Mutating a minibinder against a pithovirus sulfhydryl oxidase

The target is sulfhydryl oxidase from pithoviruses: MCDPISTDPKKFGCGVWFSIHMLARNCKKDSDEDNFISFMNMISQTIPCKRCREHCVRFMETHKMENFKGLIDNFGNRIGLFKWSVSIHNSVNLRLGKPLVNMSDAYMIYDADIMCQDKCGTD

The starting minibinder is: MKTLREILREILEFLESNPADTYEDLGAEEFRDLAREYMDVVDAEDPDDPDFSPSDSDVFIALLDFMAGDVSKSEFIAVLRKALAQ

Co-folded model of the target and the binder:
Amino acid sequence: MCDPISTDPKKFGCGVWFSIHMLARNCKKDSDEDNFISFMNMISQTIPCKRCREHCVRFMETHKMENFKGLIDNFGNRIGLFKWSVSIHNSVNLRLGKPLVNMSDAYMIYDADIMCQDKCGTD
Amino acid sequence: MKTLREILREILEFLESNPADTYEDLGAEEFRDLAREYMDVVDAEDPDDPDFSPSDSDVFIALLDFMAGDVSKSEFIAVLRKALAQ
């Protein structure tokens, strides 16, 4: 359940992970990547589960987001930070005993074009 | 606590002794326990330690990719062997 009031790691994770993946998926230029990195640094400090927070901080220290900037495929898509975001999520899933998600499924889950239709943003 | 090299060797030995080619076929509770133990070792390392740095990062992400199905067993074994050969 994605309830922003909840501090339960399962409930907290749903909304937080959605935000992480959508921001990473939609990086189009260098400033988007810098904004994502700033967002991750802020949210890692506020994760209410101490064990989850420590793990995410260690993952971020060991697997620097800066090394995933500017990785552009043959079609011009920035792919590095989205891969990074799936990797940190899979590391949390490993610790929690949950199934890991492959990149094909991750791209389908967080494809803004599939999620958005002509009425996206119409309230 | 095991060193990073010790846990990587255990993972390699497990994969080499098991005929299954994919994580799903490993029957995989013992492997998942090893993977969590590796994650605990990585989480305990000093990321600024010059003796430990970038190849270890590559290995953990390759482990996750193997468990997610993005990397084959033989590809992951090659990563493990390269890391252990230094």

All structures and binding effects here are computed rather than measured, so experiments might tell a different story.

Round 1. What does A68Y do? In the starting design, our first template, Ala68 on binder helix 3 rests against the target's Leu100 and Asn102.

Prediction: The mutant scores far below the template, which stays. No reliable binding pose emerges, perhaps because a tyrosine ring cannot fit where a methyl group meets this target loop.

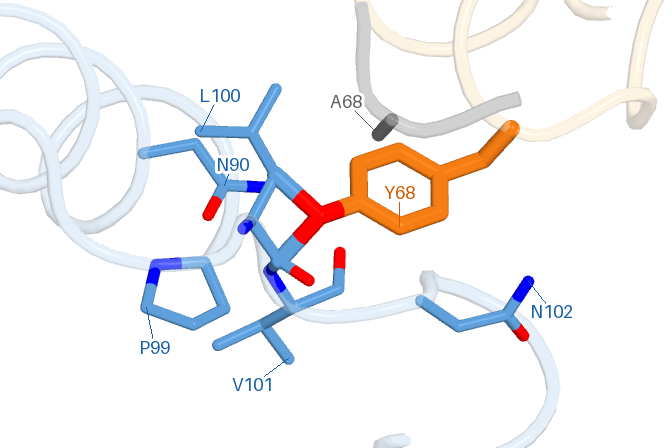
A68Y near target Asn90, Leu100 and Asn102, with the old side chain in gray, the new one in orange and target residues in blue. Each close-up shows one of several predicted models, with close polar atoms joined by dashes; the text goes by what most predictions agree on, which may be fewer bonds.

Round 2. How does V42E+L64N fare? Val42 on binder helix 2 only grazes target Arg58 and Thr62, while Leu64 on helix 3 lies against target Ser87, Asn90, Ser91, Leu94 and Leu100.

Prediction: The calculation strongly disfavors the pair and cannot place the binder with any certainty. Making a well-packed leucine polar is a plausible cause, but either mutation could be responsible.

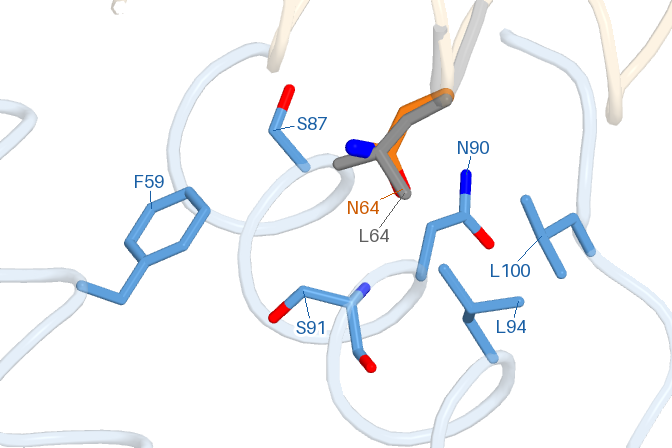
L64N, overlaid on the earlier design's pose, near target Ser87, Asn90, Ser91 and Leu94.

Round 3. What about N18V+V42F? The binder's Asn18 is in a loop with no steady target contact, and Val42 brushes target Arg58 and Thr62.

Prediction: This pair is predicted to strengthen binding and becomes the template. Phe42 packs against target Thr62 and His63 and makes a backbone hydrogen bond with Arg58, while binder Ser57 gains contacts with target His63. The ring probably fills space that valine leaves open, though the two mutations are not tested separately.

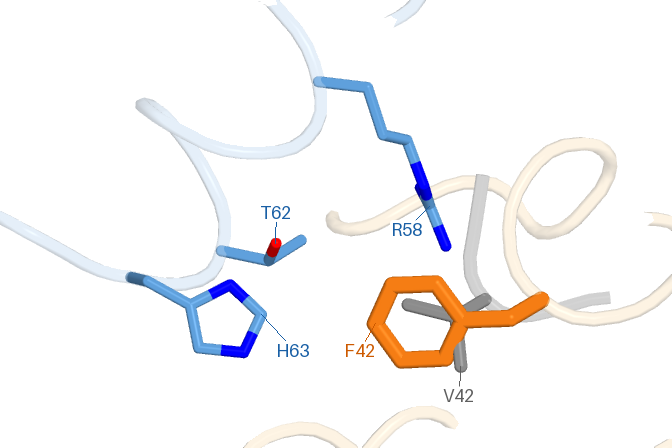
V42F beside target Arg58, Thr62 and His63.

Round 4. What happens with R36P? Arg36, on binder helix 2, leans on the target's Leu94 and Arg95.

Prediction: It scores below the template. Pro36 keeps no steady target contact, and neighboring Ala35 loses touch with target Leu94. Proline lacks the backbone NH that helices use for hydrogen bonding, so it may distort this stretch as well as shorten its reach.

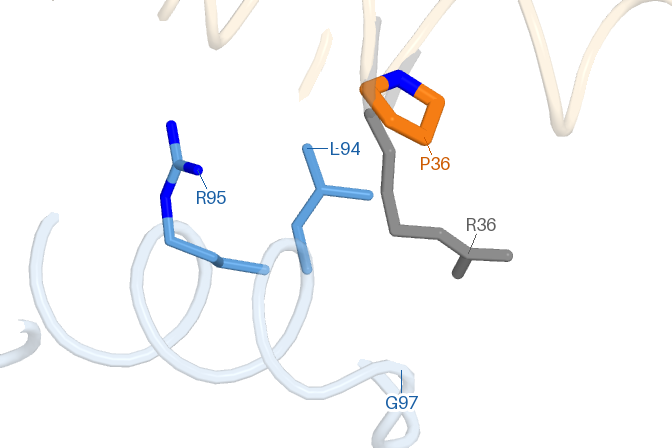
R36P beside target Leu94, Arg95 and Gly97.

Round 5. How does L64H compare? In the current template, binder Leu64 sits against Ser87, Asn90 and Ser91 on a target helix.

Prediction: Binding is predicted to weaken sharply, and no dependable pose is found. Although those target residues are polar, the space between them seems to suit a nonpolar, aliphatic side chain better than a polar ring.

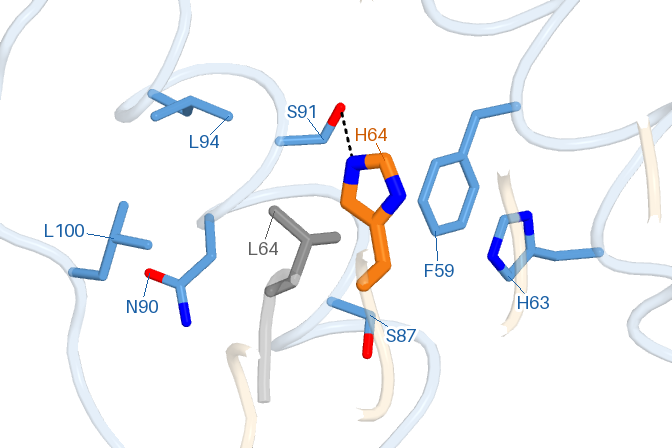
L64H among target Ser87, Asn90, Ser91 and Leu94.

Round 6. What does E45W change? Glu45, in a binder loop, meets the target through a backbone hydrogen bond with Arg58.

Prediction: It scores about level with the template and is not kept. Trp45 retains that bond and reaches target Thr62, but binder Phe42 loses its own backbone bond with target Arg58. The gain and loss may cancel.

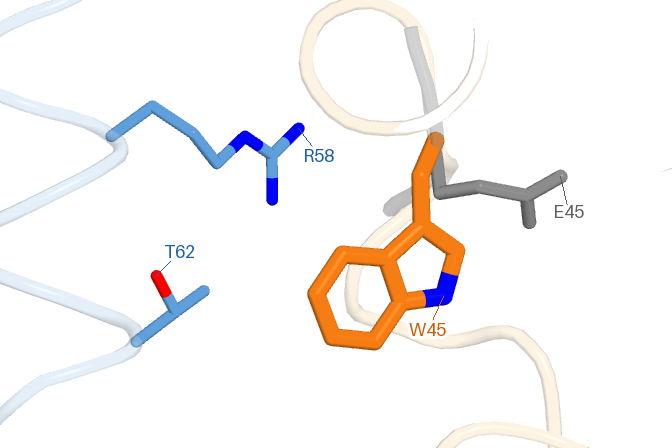
E45W beside target Arg58 and Thr62.

Round 7. What is the effect of D70L? The binder's loop residue Asp70 touches target Asn102 and Met103 and hydrogen-bonds to the Met103 backbone.

Prediction: The mutation is heavily disfavored by the calculation. Leu70 contacts target Lys83 and Met103, but its side chain cannot accept a hydrogen bond. That polar link probably anchors this end of the interface.

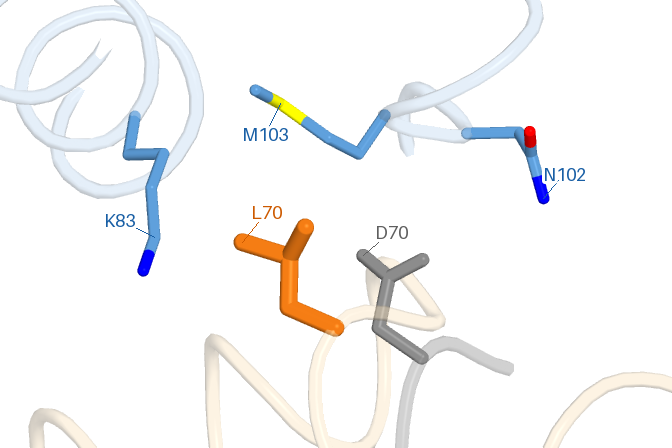
D70L near target Lys83, Asn102 and Met103.

Round 8. How does D43E fare? Asp43 on binder helix 2 hydrogen-bonds to target His55 and forms a salt bridge with Arg95.

Prediction: Modelled binding is essentially unchanged, so the template keeps Asp43. Glu43 preserves both interactions, packs against target His55 and Arg58, and makes a backbone hydrogen bond with Arg58. With the charge intact, the site apparently tolerates an extra methylene group.

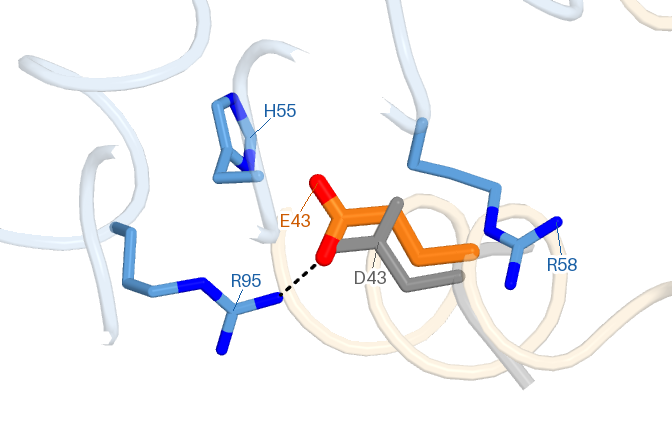
D43E among target His55, Arg58 and Arg95.

Round 9. What comes of M39K+L64T? Met39 on binder helix 2 lies against target Leu94 and Arg95, and binder Leu64 against target Ser87, Asn90 and Ser91.

Prediction: The pair scores far below the template, with no trustworthy pose. Lysine would bring positive charge near target Arg95, and threonine is smaller, more polar and less suited to helices than leucine. Either or both could explain the drop.

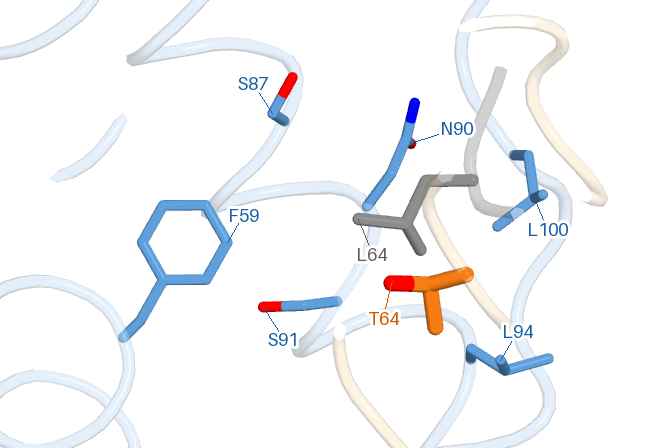
L64T near target Ser87, Asn90, Ser91 and Leu94.

Round 10. What about F42H? The binder's Phe42 covers target Thr62 and His63 and shares a backbone hydrogen bond with Arg58.

Prediction: Histidine is disfavored by the calculation. It keeps the backbone bond and the Thr62 contact, but neither it nor binder Ser57 now packs against target His63. This suggests that the larger, more hydrophobic phenyl ring contributes by covering His63.

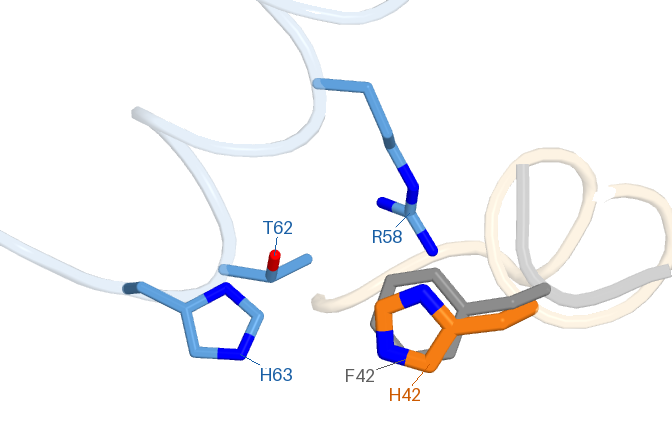
F42H beside target Arg58, Thr62 and His63.

Round 11. What does E45L do? Binder Glu45 still has just its backbone hydrogen bond with target Arg58.

Prediction: The mutant scores above the template and replaces it. Leu45 makes the same bond, and binder Phe60 loses contact with target His63, so the contacts do not explain the gain. Removing the charge is unlikely to be the whole answer, since tryptophan does that too.

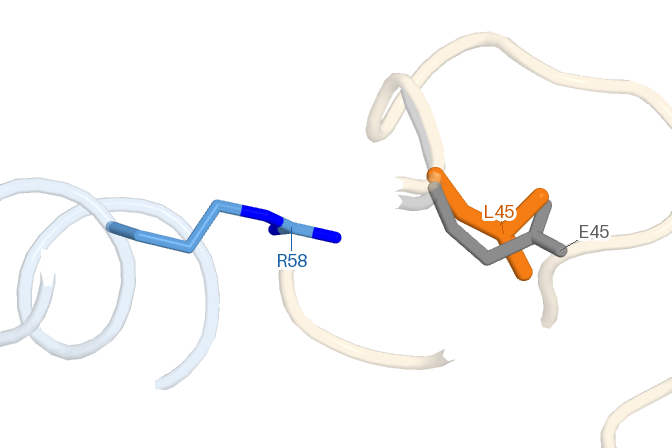
E45L beside target Arg58.

Round 12. How does L64F compare? Binder Leu64 now touches target Ser87, Asn90, Ser91 and Leu94.

Prediction: It is predicted to weaken binding greatly. Phe64 touches the same residues, but contacts shift around it: binder Ala35 and Ala68 lose target Leu94 and Leu100, respectively, while binder Met39, Phe60 and Met67 gain partners. The ring may be too bulky to seat well, implying that shape matters alongside hydrophobicity.

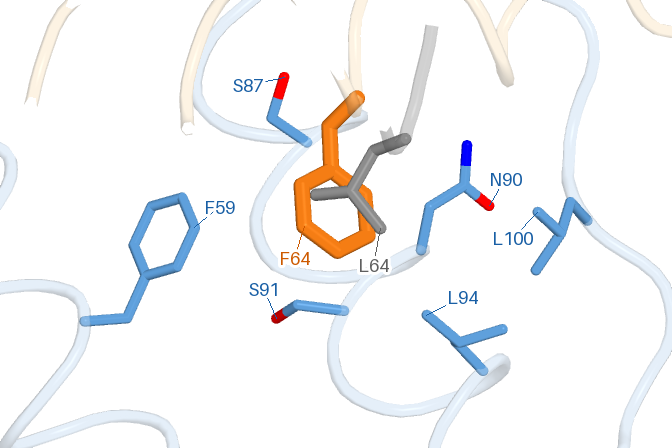
L64F among target Ser87, Asn90, Ser91 and Leu94.

Round 13. What happens with A35R? The small Ala35, on binder helix 2, rests on target Leu94.

Prediction: The calculation strongly disfavors it. Arg35 still touches Leu94 and hydrogen-bonds to its backbone, and some contacts appear elsewhere. However, binder Met39 and Asp43 lose target His55, and binder Phe42 loses target Thr62. The long, positive side chain may nudge helix 2 out of position.

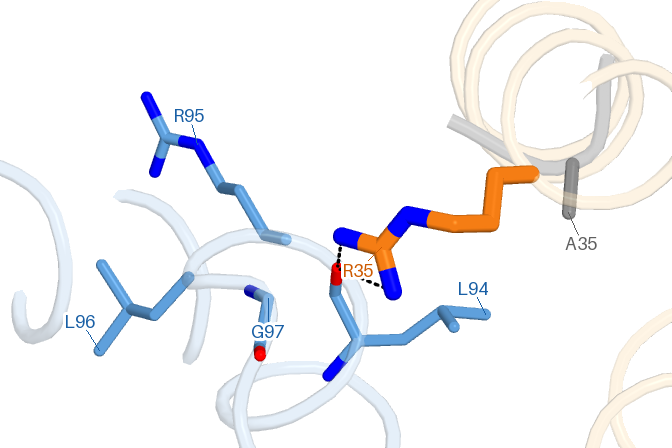
A35R near target Leu94, Arg95, Leu96 and Gly97.

Round 14. What does F60H change? Phe60 on binder helix 3 nestles against target His55, Phe59 and Ser91.

Prediction: It scores about the same as the template, which stays. His60 touches target Phe59 and His63 and hydrogen-bonds to the latter. Among other shifts, binder Met39 and Asp43 lose target His55, so the new bond may simply offset what is given up.

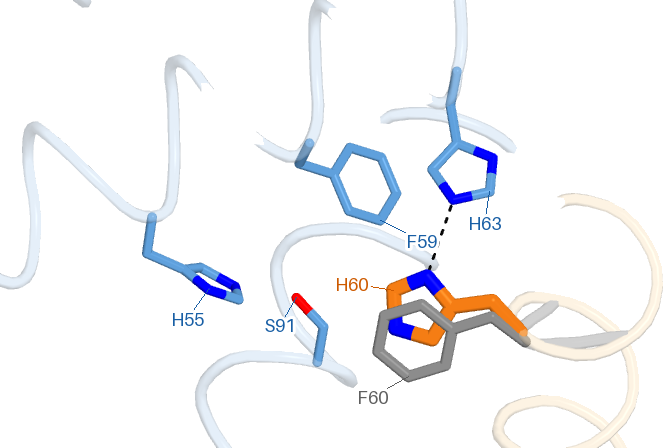
F60H among target His55, Phe59, His63 and Ser91.

Round 15. How does F60D fare? It replaces the same binder ring that contacts target His55, Phe59 and Ser91.

Prediction: Aspartate is favored by the calculation and joins the template. Asp60 touches and hydrogen-bonds to target His63. Binder Asp43 gains a salt bridge with target Arg58, and binder Pro47 meets target Glu61 and Thr62, although helix 2 loses some packing. Histidine also bonds to His63 without a net gain, so the advantage may come from a carboxylate being a better partner, or from these wider shifts.

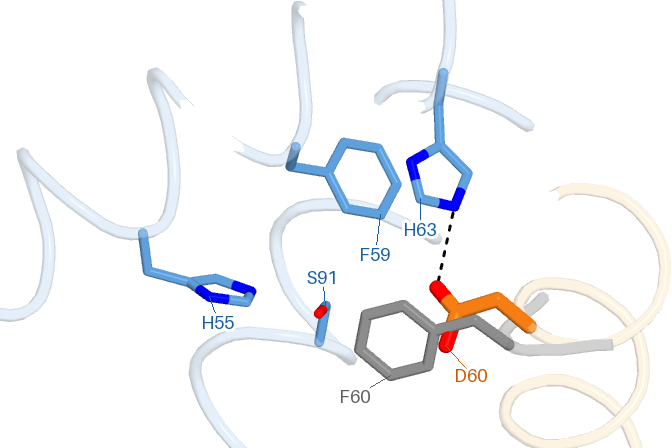
F60D among target His55, Phe59, His63 and Ser91.

Round 16. What is the effect of D43W? Binder Asp43 now forms salt bridges with target Arg58 and Arg95, plus a backbone hydrogen bond with Arg58.

Prediction: The mutant scores far below the template. Trp43 keeps the backbone bond and lies against target His55, Arg58 and Phe59, but both salt bridges are gone. Together with the earlier tolerance of glutamate, this points to a need for negative charge.

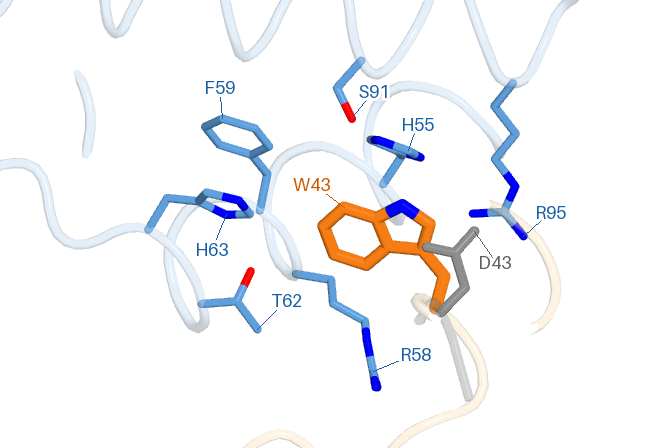
D43W among target His55, Arg58, Phe59 and Arg95.

The best design carries N18V+V42F+E45L+F60D and scores far above the start, with a confidently predicted interface: MKTLREILREILEFLESVPADTYEDLGAEEFRDLAREYMDVFDALDPDDPDFSPSDSDVDIALLDFMAGDVSKSEFIAVLRKALAQ

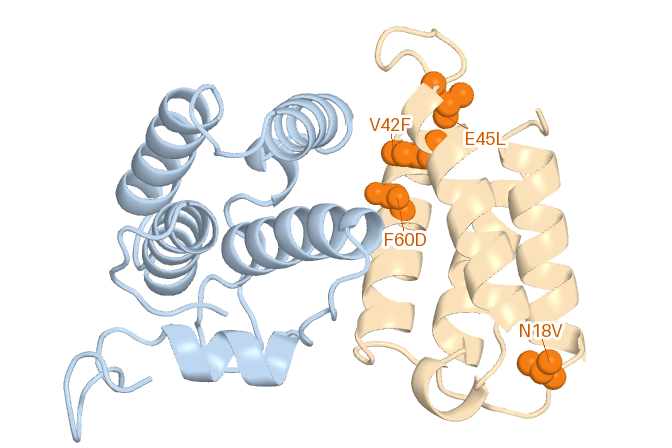
The final complex, with the target in pale blue, the binder in pale orange and side chains that differ from the start as orange spheres.

So what does this target want? On binder helix 2, the predictions favor an acidic residue at 43, facing target Arg58 and Arg95, and phenylalanine at 42, against target His63. Near target Leu94, they favor keeping position 35 small and avoiding proline at 36. Binder Met39 also packs there, though its role is never isolated.

On helix 3, the calculation prefers leucine at 64, against target Ser87, Asn90 and Ser91. Histidine and phenylalanine are each strongly disfavored, as are the pairs containing asparagine or threonine. Aspartate is favored at 60, where it bonds to target His63, and alanine over bulky tyrosine at 68.

In the binder's loops, the predictions favor a hydrogen-bond acceptor at 70 for the backbone of target Met103 and, for unclear reasons, leucine at 45. Overall, they argue against adding bulk at 35, 64 or 68, and against trading the acidic anchors at 43 and 70 for hydrophobic contact.